# A nanobody against a DUF6624 protein

The target is a DUF6624 domain-containing protein from Gammaproteobacteria. Its site combines a stretch of strand and the adjoining loops with the faces of several helices.

Target sequence: MHQRNASRLKEIIRAHCWPGISLVGEEASKAAWLVAQHSVSEAGFMAECVHLLEEAVAKDDAEGWHLAFLQDRVRTLAGEPQYYGTQFDVDENGWPTPFPIKDPASVNERRAQLGLDSLEERLGQMTEQERKRRANSQHAS

The starting binder is a 115-residue nanobody: EVQLVESGGGLVQTGDSLRLSCAASGSSGEINVMAWFRQAPGKQRELVARVFIDGNIKYADFAKVRFTISRDTAKQTVYLQMSSLRPEDTAVYYCAVIPSGTLYWGQGTQVTVSS

Predicted structure:
């Protein structure tokens, strides 16, 4: 893989804080987020990126949903309940289901703060897509 | 949109081994879960195994001993090594992936185990 990697992102962060939209533009800022998302073997680095991204989002210099996805990935990799319900599993019958969520009664307030639709809307979209696939499928039992 | 390319199915005899593979390609590099399911005629689709992006694995009880799931994150490919195959393993095997919260399924590959 000749794409940017964690070492290159670390160099950028040392010279600048999070490479936010104002500094590098939307496309490059998303690429930095993707590098952080793929740094699954470096949990400390990912957690550092979450902290930096929180600050950038607070200044409207990064996308809220980038923060939600990265934070939830850090939590699920650590075996802990996610904050925003962005990480999904598949149950034993093949239906989408979110990984465990911390304080699920308030999850939609947290999602809304970062510009996400409700969990029910997202899960409903995934579930309806799977329902339609099964209804149209040649492999229905 | 993610595209899944499955391979490795076929007709084999009891006791044989097969290795299934499923390569994911498309718009997102964020695949949290890759899984294998199977569906025999007249039965419901059932989980065989799944692997999370950190390498954490869960198997169905029937698969724990005879099947091994693995993934190559760089290639976005999931494998199912099946050994000591039995006629009751005859099914269409499907890969499933969840990139960015959207569930995608492969077209399926037939595994037929003759006695």
């Amino acid at each position: 893989m000749h794409q940017r990697n964690a070492s290159r992102l670390k160099e950028i962060i040392r010279a600048h804080c999070w490479p936010g939209i104002s500094l590098v533009g939307e496309e490059a800022s998303k690429a930095a987020w993707l590098v952080a998302q793929h740094s699954v073997s470096e949990a400390g680095f990912m957690a550092e990126c979450v902290h930096l991204l929180e600050e950038a989002v607070a200044k409207d210099d990064a996308e809220g949903w980038h923060l939600a996805f990265l934070q939830d990935r850090v939590r699920t990799l650590a075996g802990e309940p996610q904050y925003y319900g962005t990480q999904f599993d598949v149950d034993e019958n093949g239906w989408p289901t979110p990984f465990p969520i911390k304080d699920p009664a308030s999850v939609n307030e947290r999602r809304a703060q970062l510009g996400l639709d409700s969990l029910e809307e997202r899960l409903g979209q995934m579930t309806e897509q799977e329902r339609k696939r099964r209804a149209n499928s040649q492999h229905a039992s | 949109e993610v595209q899944l390319v499955e391979s490795g199915g076929g007709l084999v005899q009891t006791g044989d081994s097969l290795r299934l593979s499923c390569a994911a390609s498309g718009s997102s590099g964020e695949i949290n879960v890759m899984a294998w399911f199977r569906q025999a005629p007249g039965k419901q689709r059932e989980l065989v195994a799944r692997v999370f992006i950190d390498g954490n694995i869960k198997y169905a009880d029937f698969a724990k001993v005879r099947f091994t799931i693995s993934r190559d994150t760089a290639k976005q490919t999931v494998y199912l090594q099946m050994s000591s195959l039995r006629p009751e393993d005859t099914a269409v095997y499907y890969c499933a992936v969840i990139p960015s919260g959207t569930l995608y399924w492969g077209q399926g590959t037939q595994v037929t185990v003759s006695s």

Residues are numbered sequentially along each chain, without an antibody numbering scheme. Every structure here is computed, and each verdict on binding is a prediction from the modeled interface, not a measurement.

## CDR3 and CDR2

Round 1 makes G101->I in CDR3, and predicted affinity is essentially unchanged. The glycine backbone hydrogen-bonds to target R122, whereas isoleucine rests against target F69, and binder E30 picks up a contact with target H2. The exchange seems to be an even one, and the starting design remains the running best.

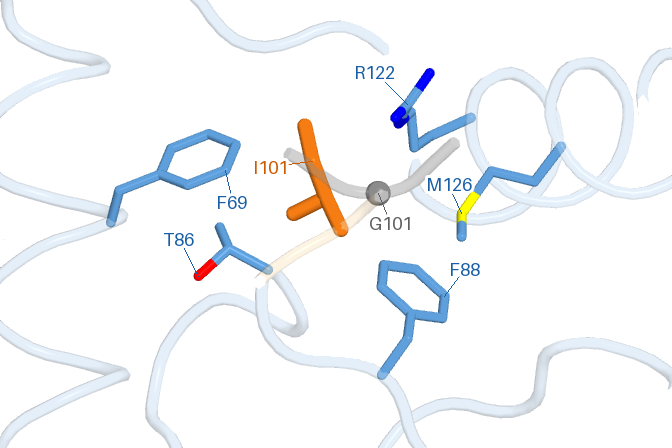
G101->I near target F69, F88 and R122, with the old residue in gray, the new one in orange and the target's residues in blue. Only one of the repeated predictions is pictured each time, with dashes for its possible hydrogen bonds; the text follows the consensus of the predictions, so the two can differ.

In round 2, R50->T in CDR2 makes the nanobody far less likely to bind, by the model. The arginine forms a salt bridge with D89 on the target's strand, and the variant cannot be placed reliably. Threonine is short and neutral, so losing that charge pair is the likely cause.

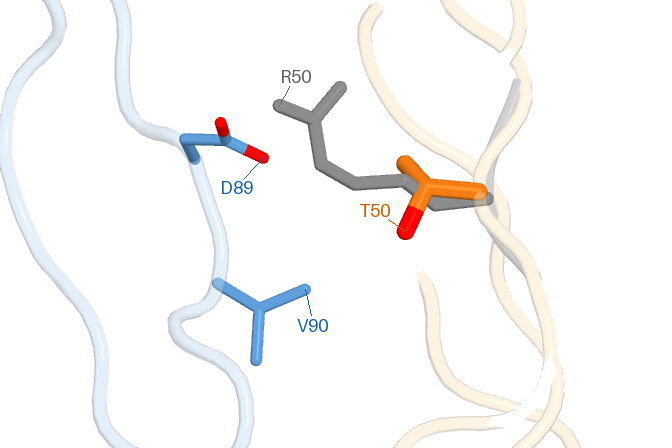
R50->T, overlaid on the earlier design's pose, beside target D89 and V90.

Round 3 tries R50->I/F52->Y, and predicted affinity falls steeply. The bridge to target D89 goes again, while the ring that lay against target T76 and F99 gains a hydroxyl. No trustworthy complex emerges, and since the missing charge could explain that, the tyrosine cannot be judged.

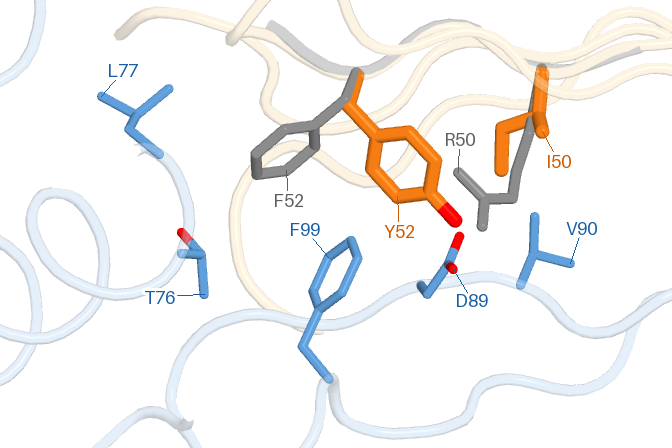
R50->I/F52->Y, superimposed on the earlier pose, with target T76, D89 and F99.

With V33->I/R50->N, round 4 is expected to give a much weaker binder. V33, in CDR1, sits against target D89 and F99, and isoleucine adds bulk there. Asparagine can hydrogen-bond but has no charge to offer the aspartate. The binding mode is uncertain, and the two effects cannot be separated.

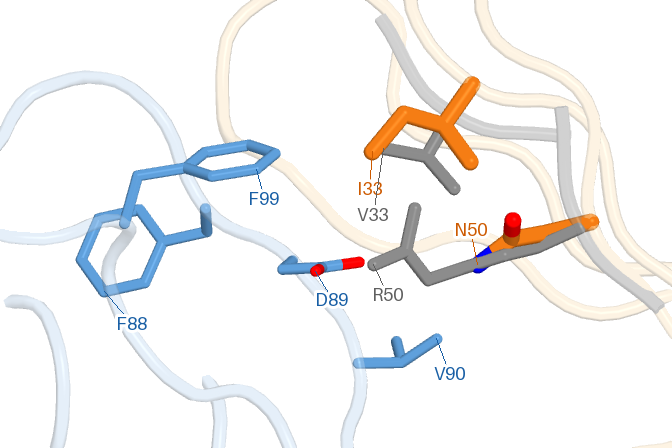
V33->I/R50->N with target F88, D89, V90 and F99.

Round 5 puts S100->G/L103->R into CDR3, and predicted affinity drops sharply. S100 only grazes target F69 and R122, while L103 leans on target E130. Arginine might in principle pair with that glutamate, but the model finds no convincing arrangement. A looser loop or lost leucine packing could be responsible.

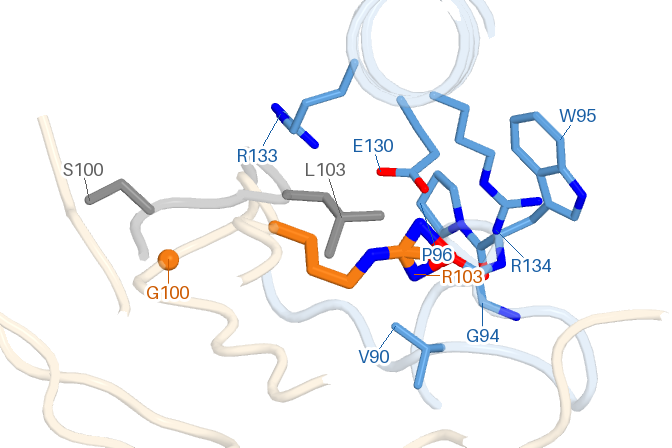
S100->G/L103->R, shown with target V90, P96, E130 and R133.

## Around the target's strand

Round 6 tests V33->M alone, and the variant is less likely to bind, by the model. Valine fits against target D89 and F99, but methionine leaves the placement in doubt. This spot may suit a compact side chain better than a long, flexible one.

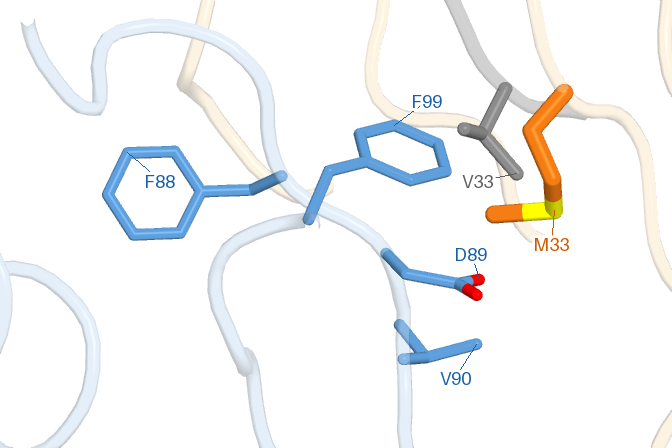
V33->M next to target D89 and F99.

In round 7, D54->E in CDR2 raises predicted affinity and is carried into the running best. Aspartate lies against target L77, whereas glutamate hardly reaches it. The charge is the same and no new bond appears, so the contacts do not explain the gain.

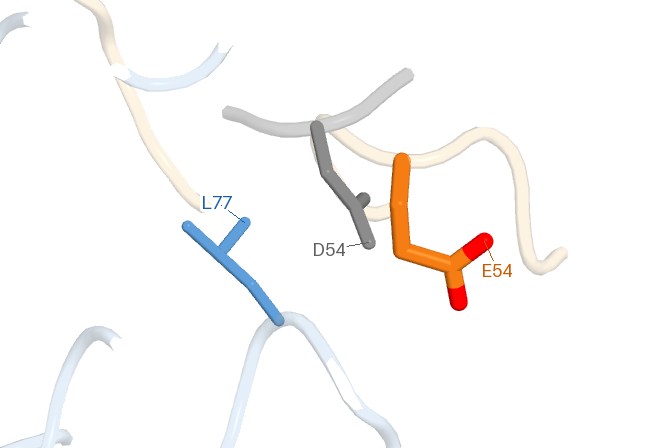
D54->E beside target L77.

Round 8 combines G29->V/I98->S, and a far weaker binder is expected. G29, in CDR1, only brushes target H38, but I98, in CDR3, nestles against target F88, D89 and V90. Putting a small polar residue on that largely hydrophobic patch is the natural suspect, though the mutations come together and yield no dependable structure.

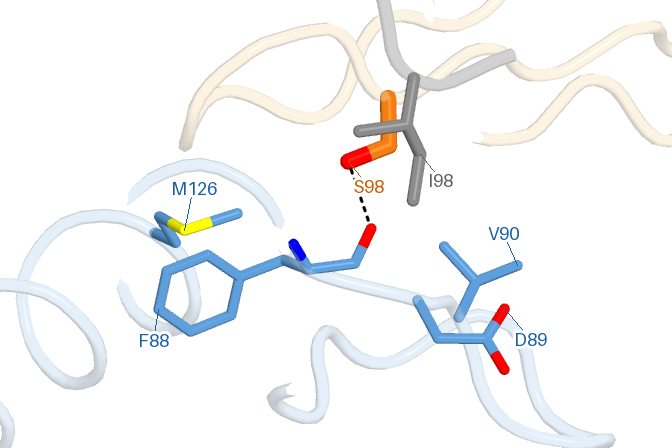
I98->S with target F88, D89, V90 and M126.

Round 9 brings N32->S/F52->Y, and predicted affinity falls. N32, in CDR1, hydrogen-bonds to target R73 and Q87, which the shorter serine scarcely contacts. The tyrosine keeps target F99 and bonds to target D89, but leaves target T76 and L77. Binder R50 gains a bond to the target's V90 backbone, while binder V33 loses its packing and binder E30 its bond to target H2. Either mutation could carry the cost.

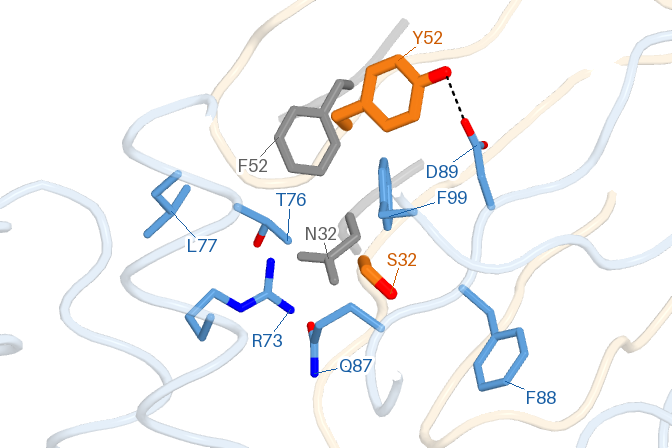
N32->S/F52->Y among target R73, Q87, D89 and F99.

F52->W, in round 10, is also expected to weaken binding. Phenylalanine spans target T76, L77 and F99, and tryptophan retains only the last. Binder I98 also loses target F88, and binder E30 its bond to target H2, suggesting that the larger ring shifts how the nanobody sits.

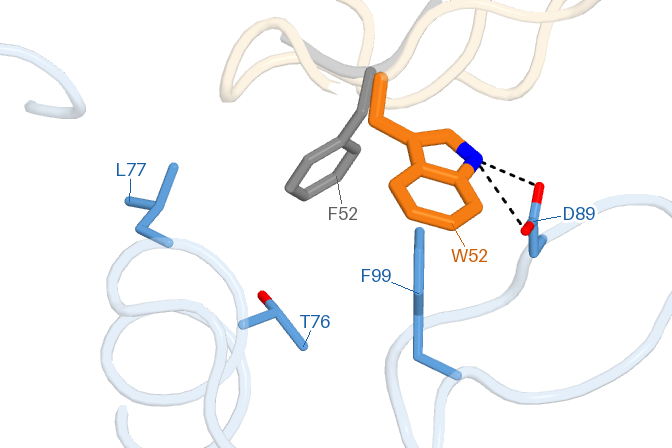
F52->W near target T76, L77, D89 and F99.

Round 11 makes S28->G/R50->A, and the model rates binding as much less likely. S28, in CDR1, has only a glancing contact with target H38, whereas alanine removes the salt bridge to target D89. There is no reliable complex to inspect, but the result matches the other neutral replacements at position 50.

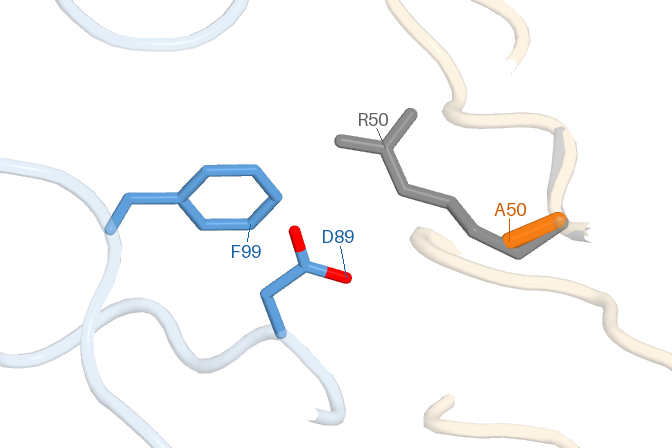
R50->A, laid onto the earlier design's pose, with target D89 and F99.

In round 12, I98->P/L103->F sends predicted affinity far down. I98 covers target F88, D89 and V90, and L103 touches target V90 and E130. Proline may distort CDR3, or phenylalanine may crowd the patch; with no settled placement, both remain guesses.

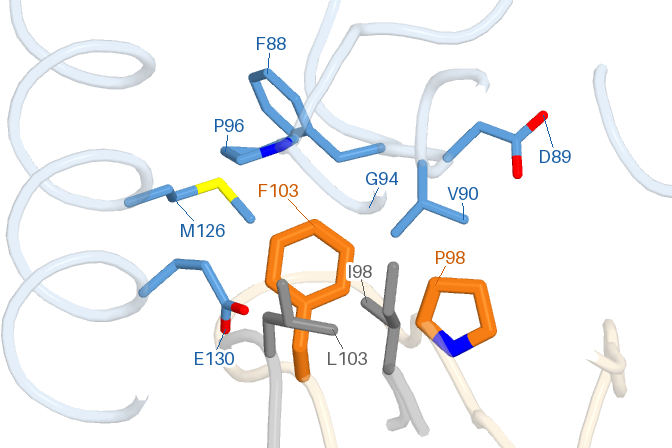
I98->P/L103->F with target F88, D89, V90 and E130.

Round 13 tries R50->K, which is expected to be a stronger binder and joins E54 in the running best. Lysine preserves the salt bridge to target D89 and adds a hydrogen bond to the target's V90 backbone. Set beside the neutral replacements, this suggests that positive charge is the requirement and that lysine presents it with better geometry.

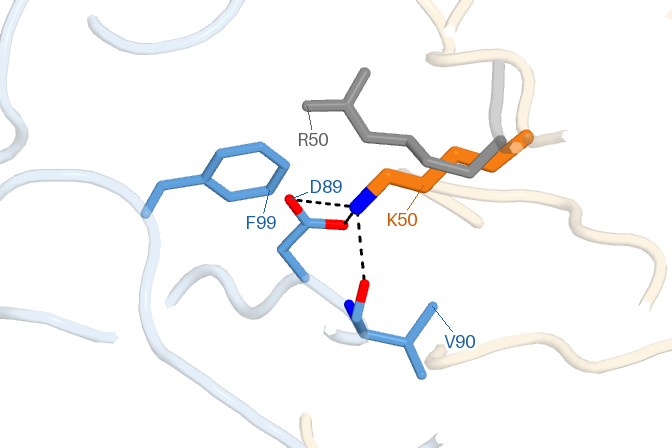
R50->K beside target D89, V90 and F99.

With V33->H in round 14, predicted affinity falls a long way. Histidine keeps valine's contact with target D89 and even hydrogen-bonds to it, but binder F52 loses that same aspartate and binder L103 loses target E130. As with methionine, extra bulk may be the trouble, and a new hydrogen bond evidently need not mean a better interface.

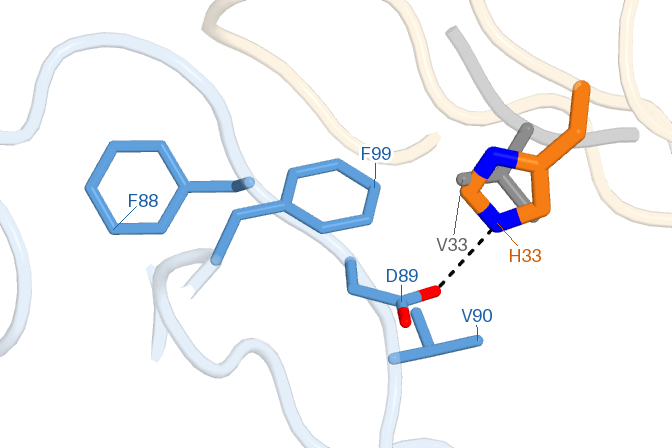
V33->H with target F88, D89 and F99.

## CDR1 and CDR3 against the helices

Round 15 makes N32->D, leaving the design less likely to bind, by the model. Asparagine hydrogen-bonds to target R73 and Q87 and touches target F99. Aspartate trades all of that for a salt bridge with target R73. The amide, which can both donate and accept hydrogen bonds, seems better matched to these neighbors.

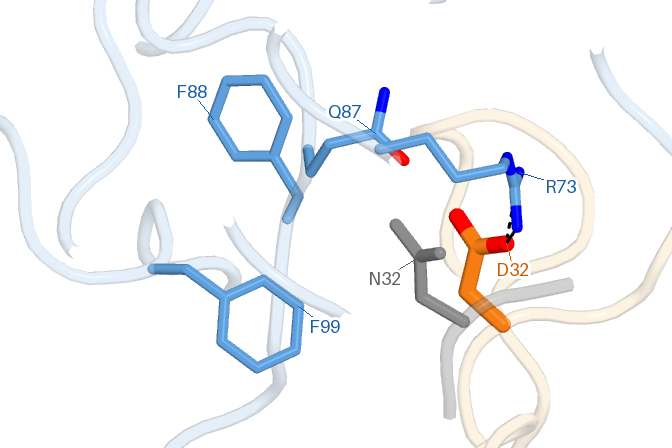
N32->D near target R73, Q87 and F99.

Round 16 introduces G29->Y/G101->Q, and predicted affinity rises, so both enter the running best. Neither glycine makes much contact beforehand. Y29 now lies against target W33, Q37, F69 and R73 and hydrogen-bonds to target Q37 and Q87, while Q101 meets target F69, F88 and R122.

Nearby, the backbones of binder S28 and E30 gain bonds to target H38 and R73 respectively, and binder S100 settles on target F69, although binder L103 loses target E130. Filling unused space probably helps. The tyrosine's contacts are richer, but neither mutation is tested alone.

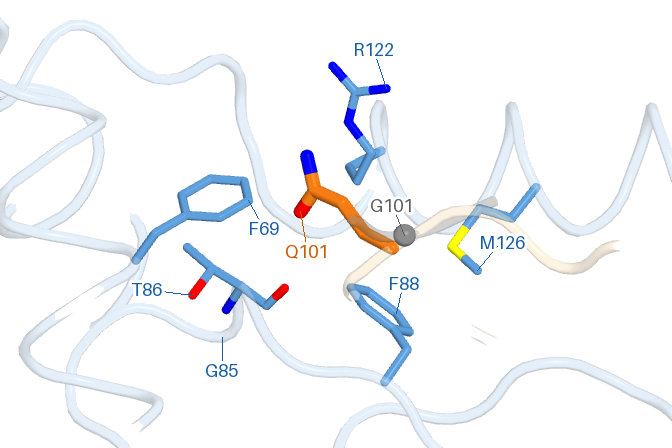
G101->Q with target F69, F88, R122 and M126.

Round 17, N32->S/S100->R, gives what is expected to be a weaker binder. Serine at 32 again gives up the bonds to target R73 and Q87. S100 by now touches target F69 and hydrogen-bonds to target Q87 and the backbones of target T86 and F88; arginine loses these and brings its positive charge near target K30. Binder Y29 also loses target F69. New bonds from binder Q101 to target T86 and R122 apparently do not compensate.

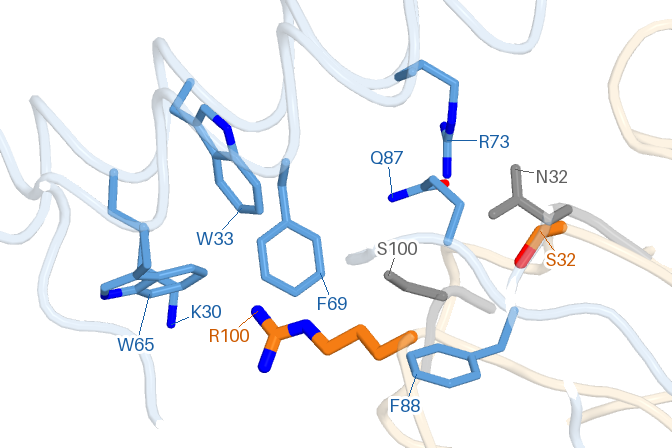
N32->S/S100->R among target K30, F69, R73 and Q87.

In round 18, F52->R/S100->I leaves predicted affinity about level, and the running best stands. Arginine keeps the contact with target F99 and turns packing against target D89 into a salt bridge. Isoleucine holds target F69 and the backbone bond to target F88, but gives up the bonds to target T86 and Q87, simply resting against the latter. Binder Y29 swaps target F69 for L34, and binder E30 and N32 gain contacts with target H2 and F99 respectively. Gains and losses may cancel.

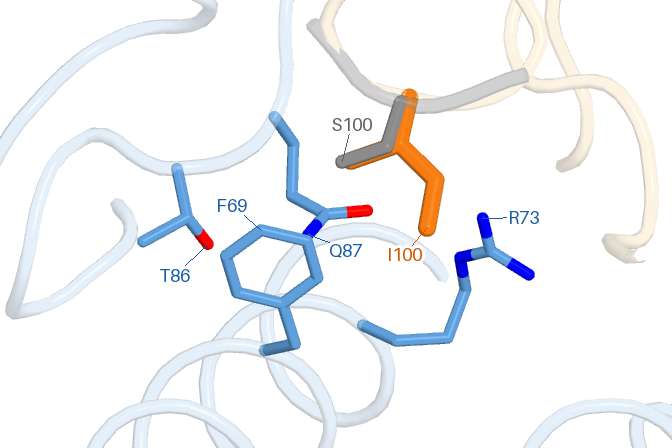
S100->I with target F69, R73, T86 and Q87.

## The whole interface

The best design overall comes from round 16 and carries G29->Y/R50->K/D54->E/G101->Q. By the model, it is far more likely to bind than the start, and its interface is predicted with confidence.

Its sequence: EVQLVESGGGLVQTGDSLRLSCAASGSSYEINVMAWFRQAPGKQRELVAKVFIEGNIKYADFAKVRFTISRDTAKQTVYLQMSSLRPEDTAVYYCAVIPSQTLYWGQGTQVTVSS

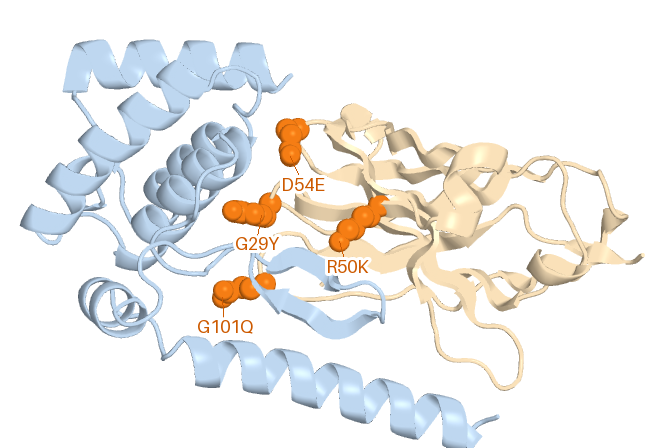
The final complex, with the target in pale blue, the binder in pale orange and side chains that differ from the start as orange spheres.

Along the target's strand, the predictions favor a positive charge at binder position 50, preferably lysine, to pair with target D89. Around it they favor a compact valine at 33 and, less certainly, the aliphatic I98 and L103. Phenylalanine suits position 52, though arginine is tolerated alongside isoleucine at 100, and glutamate is preferred to aspartate at 54 for no visible reason. Binder framework residues F37, L47 and W105 also contact the target but are untested.

Toward the helices, the predictions favor asparagine at 32 for target R73 and Q87, and tyrosine at 29 together with glutamine at 101 to pack around target F69. They argue against a neutral residue at 50, larger side chains at 33, tryptophan at 52 and aspartate at 32. On the weaker evidence of paired mutations, they also discourage serine at 32, serine or proline at 98, arginine or phenylalanine at 103, and arginine at 100, close to target K30.